Q: The target is the GOLD domain of endosomal protein P24B from Saccharomyces cerevisiae: RRCFFEDLSKGDELSISFQFGDRNPQSSSQLTGDFIIYGPERHEVLKTVRDTSHGEITLSAPYKGHFQYCFLNENTGIETKDVTFNIHG

The starting antibody Fv, numbered sequentially along each chain, is: VH: QVQLVQSGAEVKKPGASVKVSCKASGYNFKGYFLHWVRQAPGQGLEWMGYILSKEDDKKYNEKFKGKATMTSDTSASTAYMELSSLRSDDTAVYYCARELHYTFIFAYWGQGTTVTVSS VL: DIVMTQSPSTLSASVGDRVTITCKASQSIDDDLAWYQQKPGKAPKLLISDATKLESGVPSRFSGSGSGTEFTLTISSLQPDDFATYFCQQDDSSTLTFGQGTKLEIK

Computed backbone of the complex, before any changes:
């Protein structure tokens, strides 16, 4: 499980593009996982994307705070090298 | 303050179905995953899956696909788990649980529902 | 699935003893490990999150250590209330797994 955070002001845009890497380029199986965004104070789930190899998410921050987003592999732990992502504020 | 209250014990015959409920209070039901965990008599804990009503989102442990069906009623702040085609090895205590923030570690548990399957 | 293996399966001890319970993961799970206490007829109670973080209201005689593949739960001076079954659980993967449990019995 790998979690990151961003400090956002109300109305700030957080855009995340991500892709889970393929550990075996000879394999027909793509590495898949889950992506979850949590709100600040109460840590409510704001967004989920499940069972995917890649995705693009845009979030407008509903309030100021410390937002967290996590990448999880479905069947194994995830390492930083297993996912690539770009963030636009 | 967070409280999970489950339905009462059930005794079923093989081949029947059972539906366990978990009523949540003290938090925004839509905003958190609700998990199901089972414990057979004298055995360890097994994670069965979760539901998130906000996204109509579900994940099952592969072991329980086809056995368990998880649903929810957001207006009643209640999660449900139905077990179909019951067998004697489905005899267990079934817990609902809510995660601690941004983890899948369970800070809040229901009291458990005992399901007994016997002929 | 990530297999969690606890040792010992059963541990006999006396009030005042220092006890250590071990949990091994089949692959590195960093610090993504929780410890639970369970008494007969009751739901599990969270003791430790993230391998070492003591939960609010849990007595300071409980501590967790380890990272990667080996973890320990330690009770520094055993009290009567501590006789229970203890489970580890990993949340590194989205498929959650528990150790098989360690029963701590009065000697």
């Amino acid at each position: 499980r790998r979690c990151f955070f961003e400090d956002l002001s109300k109305g700030d845009e957080l855009s995340i593009s991500f892709q889970f890497g393929d550990r075996n380029p000879q394999s027909s199986s793509q590495l898949t996982g889950d992506f979850i965004i949590y709100g600040p104070e109460r840590h409510e789930v704001l967004k989920t994307v499940r069972d995917t190899s890649h995705g693009e998410i845009t979030l407008s921050a509903p309030y100021k705070g410390h937002f967290q987003y996590c990448f999880l592999n479905e069947n194994t732990g995830i390492e930083t090298k297993d996912v690539t992502f770009n963030i636009h504020g | 303050q967070v409280q999970l209250v489950q339905s009462g014990a059930e005794v079923k015959k093989p081949g029947a179905s059972v539906k366990v409920s978990c009523k949540a209070s003290g938090y925004n039901f839509k905003g958190y995953f609700l998990h199901w965990v089972r414990q057979a008599p004298g055995q360890g804990l097994e994670w069965m899956g979760y539901i998130l009503s906000k996204e109509d989102d579900k994940k099952y442990n592969e072991k329980f696909k086809g056995k368990a069906t998880m649903t929810s009623d957001t207006s009643a702040s209640t999660a449900y788990m139905e077990l179909s085609s019951l067998r004697s090895d489905d005899t267990a205590v079934y817990y609902c649980a809510r995660e601690l923030h941004y983890t899948f570690i369970f800070a809040y548990w229901g009291q458990g529902t005992t399901v007994t399957v016997s002929s | 699935d990530i297999v969690m293996t606890q040792s010992p399966s059963t541990l006999s001890a006396s009030v005042g003893d220092r006890v250590t319970i071990t949990c091994k993961a089949s692959q590195s799970i960093d610090d993504d490990l929780a410890w639970y206490q369970q008494k007969p007829g009751k739901a599990p109670k969270l003791l430790i999150s993230d391998a070492t973080k003591l939960e609010s209201g849990v007595p300071s005689r409980f501590s967790g250590s380890g990272s990667g593949t080996e973890f320990t739960l330690t009770i520094s001076s055993l009290q009567p209330d501590d006789f229970a079954t203890y489970f580890c659980q990993q949340d590194d993967s989205s498929t959650l797994t528990f150790g098989q449990g360690t029963k701590l019995e009065i000697k």

A: All structures and effects on binding here are computed predictions, not measurements.

Q: What comes of E to D at position 55 and Y to W at position 102, both in VH?

A: The pair is predicted to be harmless but no improvement, so the start remains the running best. VH 55 only grazes the target either way. In CDR-H3, tryptophan keeps tyrosine's packing against target Y38, H43 and Q68, and adds F5 without evident benefit.

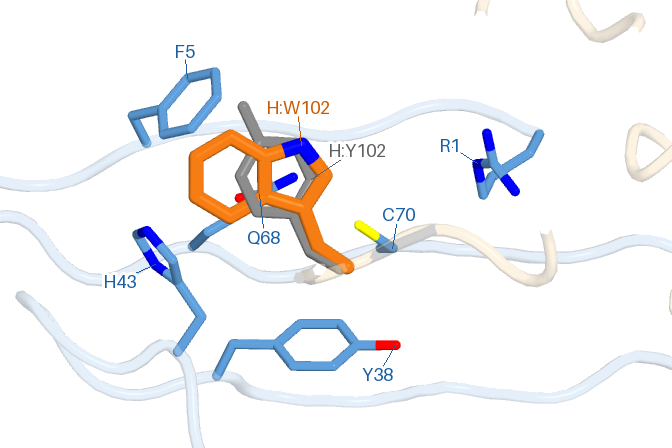
Y to W at VH position 102, with the old side chain gray, the new one orange, and target residues including F5, Y38, H43 and Q68 blue. The close-ups each come from a single predicted structure, whose polar contacts are dashed; the text goes by what most predictions agree on, which may be fewer bonds.

Q: And H to G at VH position 101?

A: That is a predicted gain, and becomes the running best. Histidine rests against target H43, which glycine hardly reaches, while VL Q27 now meets target T76. Losing the side chain may let CDR-H3 settle more comfortably.

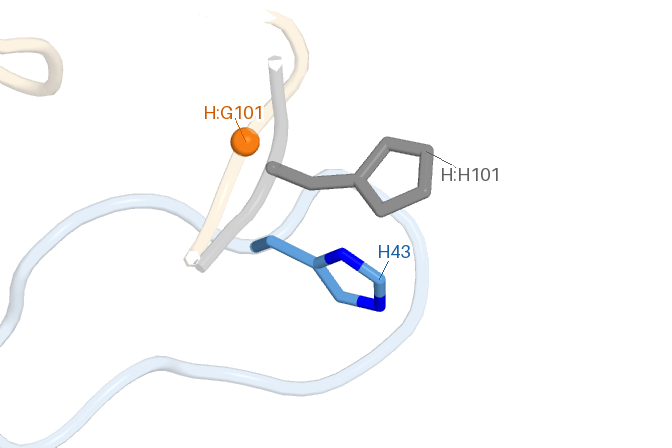
H to G at VH position 101, beside target H43.

Q: What about Y to W at position 102 and T to N at 103 in VH, with E to Q at 55 and L to P at 96 in VL?

A: The predicted loss is large. VH W102 adds a hydrogen bond to target Q68, but VH N103 gives up threonine's packing on target R1. Neither VL position makes lasting target contact. Proline might distort CDR-L3, though its effect is not isolated.

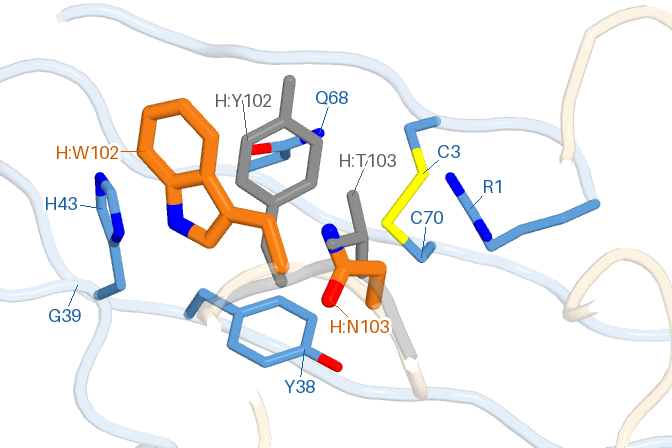
Y to W at VH position 102 and T to N at 103, near target R1, Y38 and Q68.

Q: Suppose those two VH mutations come instead with D to K at position 32 and T to I at 95 in VL?

A: The predicted effect is neutral. VL K32 gives up a salt bridge to target R1, and VL I95 loses the hydrogen bonds to target E74. VH W102 may compensate, reaching target H66 and bonding to R1 through its own backbone.

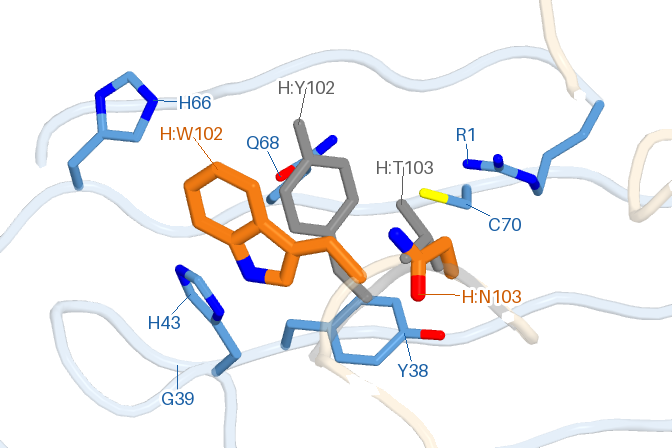
Y to W at VH position 102 and T to N at 103, near target R1, Y38 and H66.

Q: And that VH pair alone?

A: This mutant is expected to be a weaker binder than the running best. VH W102 gains hydrogen bonds to target R1 and R42, but VH 103 stops packing on R1, and VH N28 loses hold of target E44.

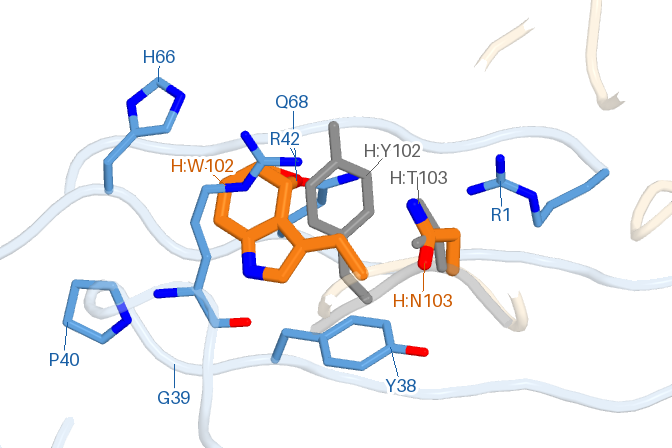
Y to W at VH position 102 and T to N at 103, near target R1, Y38 and R42.

Q: How about E to N at position 55 and E to D at 99 in VH, with E to Q at 55 and D to E at 92 in VL?

A: They are predicted to be harmless, and the running best stands. In CDR-L3, the longer E92 reaches a salt bridge with target K81, while VL D30 loses one with target R2. VH N55 still bonds to target T48 but leaves K47. The other two positions have no lasting contact.

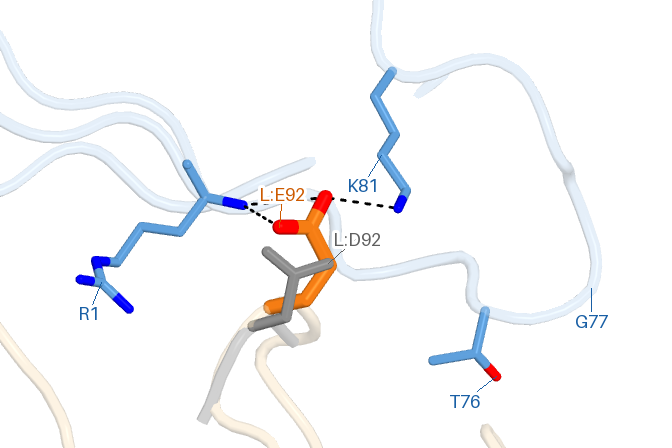
D to E at VL position 92, near target R1, G77 and K81.

Q: What does T to N at VH position 103 do by itself?

A: It is predicted to be harmful. Threonine's branched side chain lies against target R1, whereas the more polar asparagine only brushes R1 and Y38. That packing seems to matter in this background.

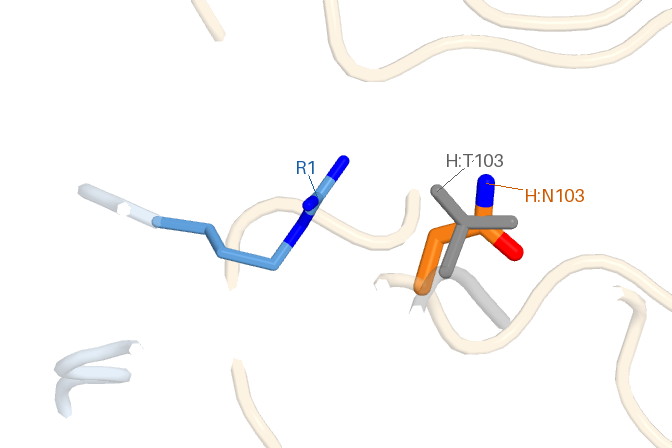
T to N at VH position 103, beside target R1.

Q: And Y to W at VH position 102 with T to I at VL position 95?

A: The predicted effect is negative. Tryptophan adds contacts with target R1 and F5, but VL 95 lets go of target E74. Isoleucine has no hydroxyl to bond with that loop's backbone, which may contribute.

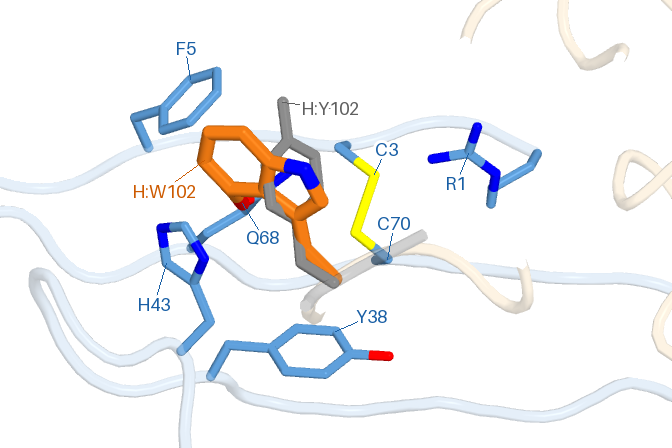
Y to W at VH position 102, near target R1, F5, Y38 and Q68.

Q: What happens with D to Q at VL position 92?

A: No real change is predicted. Glutamine keeps the hydrogen bonds to the backbone of target R1, suggesting that a negative charge is dispensable here.

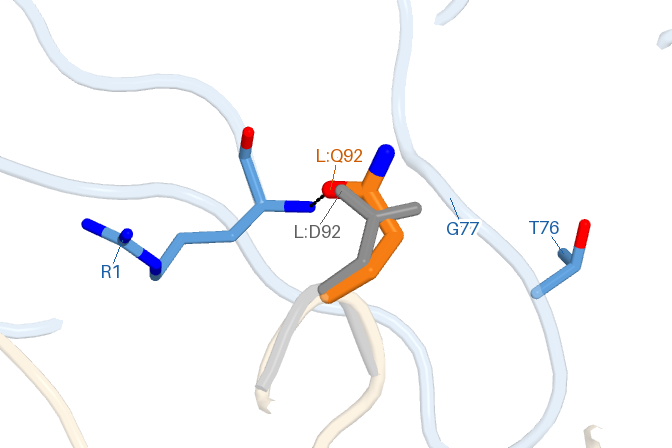
D to Q at VL position 92, near target R1, T76 and G77.

Q: What about E to D at position 55, Y to W at 102 and T to N at 103 in VH, with D to K at VL position 32?

A: Together they are predicted to be helpful, and all four join the running best. VH W102 now lies against target H66 too, and hydrogen bonds to target R1, G39 and Q68. That may outweigh the looser contacts at VH 55 and 103 and the salt bridge to R1 lost at VL 32. Since the VH 102 and 103 pair alone is a predicted loss, context seems decisive.

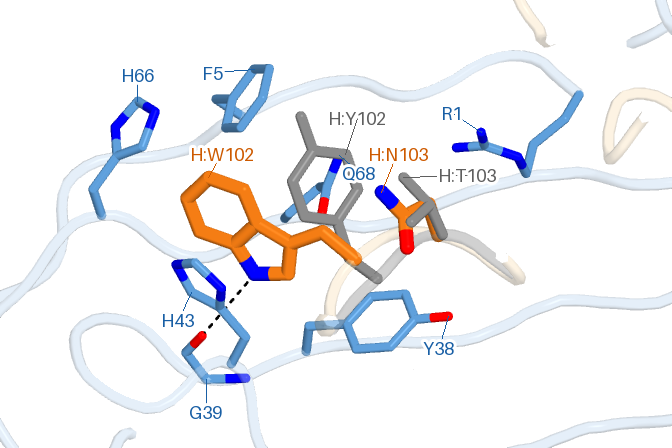
Y to W at VH position 102 and T to N at 103, near target R1, G39, H66 and Q68.

Q: And K to V at VH position 54 with D to Y at VL position 91?

A: That is a large predicted loss. The mutant cannot be placed reliably on the target, so its contacts are unknown. In the running best, VH K54 bonds to the backbone of target V45, and VL D91 forms a salt bridge with target R1. Neither new side chain can do the same job, so either could be responsible.

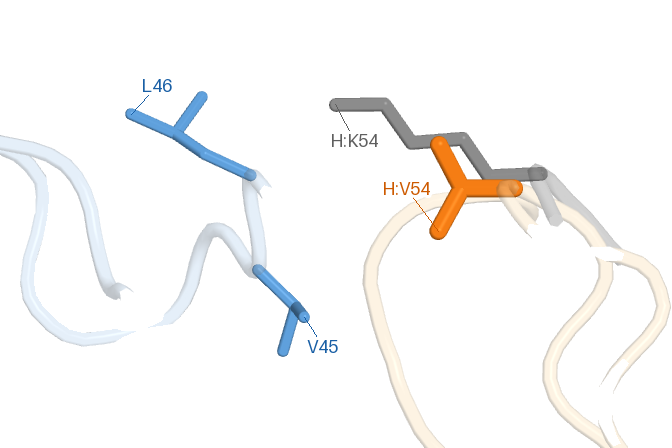
K to V at VH position 54, with target V45 and L46.

Q: How do W to L at VH position 102 and Q to T at VL position 27 fare?

A: They give a slight predicted gain and enter the running best. Leucine still fits against target Y38, H43 and Q68, so an aromatic ring seems unnecessary. VL T27 mostly withdraws from target T76, while VL S94 and T95 gain hydrogen bonds to target D34 and N75, respectively.

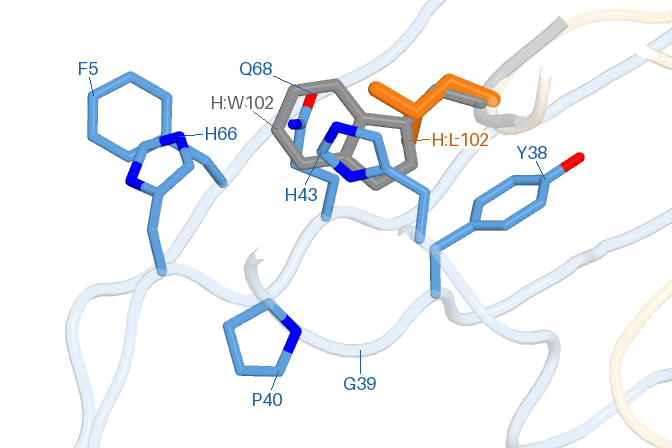
W to L at VH position 102, near target Y38, H43 and Q68.

Q: What of G to H at position 31, K to L at 54 and L to Y at 102 in VH, with K to D at VL position 32?

A: This mutant is expected to be a much weaker binder. VL D32 regains its salt bridge to target R1, and VH Y102 bonds to target H43 and Q68. However, VH L54 loses lysine's bonds to the backbone of target V45 and L46, and VH H31 presses against target E44 as VH N28 leaves it. Either disturbance could explain the loss.

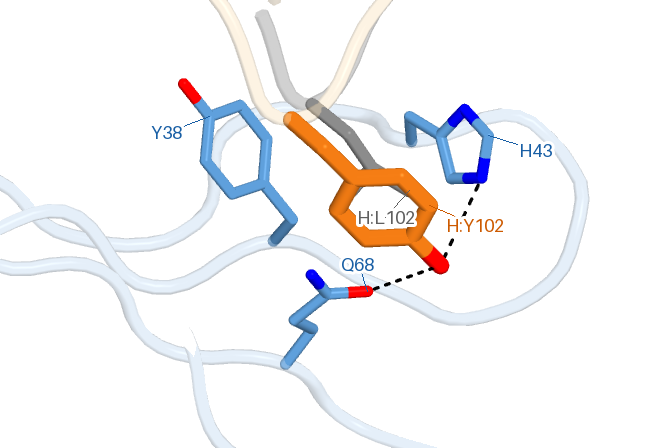
L to Y at VH position 102, near target Y38, H43 and Q68.

Q: And F to I at VH position 104?

A: The predicted effect is neutral, so phenylalanine stays. Isoleucine trades hydrophobic packing against target I36 and L72 for contact with target R1, apparently an even exchange.

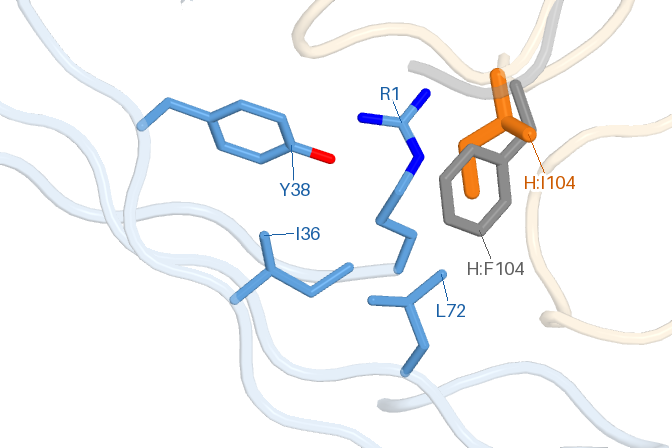
F to I at VH position 104, near target R1, I36 and L72.

Q: Which design is best overall?

A: It carries VH D55, G101, L102 and N103 with VL T27 and K32. It is expected to be a much stronger binder than the start, with moderate confidence in the modelled interface: VH: QVQLVQSGAEVKKPGASVKVSCKASGYNFKGYFLHWVRQAPGQGLEWMGYILSKDDDKKYNEKFKGKATMTSDTSASTAYMELSSLRSDDTAVYYCARELGLNFIFAYWGQGTTVTVSS VL: DIVMTQSPSTLSASVGDRVTITCKASTSIDDKLAWYQQKPGKAPKLLISDATKLESGVPSRFSGSGSGTEFTLTISSLQPDDFATYFCQQDDSSTLTFGQGTKLEIK

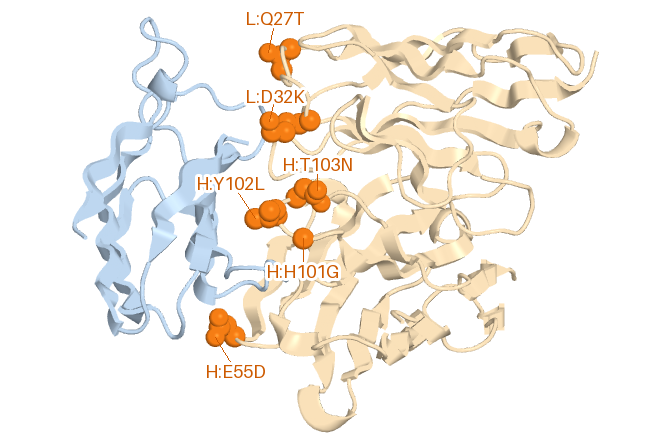
The final complex, with the target pale blue, the binder pale orange, and side chains that differ from the start as orange spheres.

Q: What does this target want from a binder?

A: The predictions favor glycine at VH 101, next to a hydrophobic side chain at 102 that fits target Y38, H43 and Q68. The best design keeps VH F33 and F104 over target I36, and pairs charges: VH D57 with target R50, VH K59 with target D34, D51 and E74, and VL D91 with target R1. The target's backbone is held by VH G31 and K54 and by VL D92, S94 and T95.

The predictions disfavor asparagine at VH 103 on its own. They also suggest avoiding hydrophobic replacements for VH K54, histidine at VH 31, tyrosine at VL 91 and proline at VL 96, though each appears only alongside other mutations.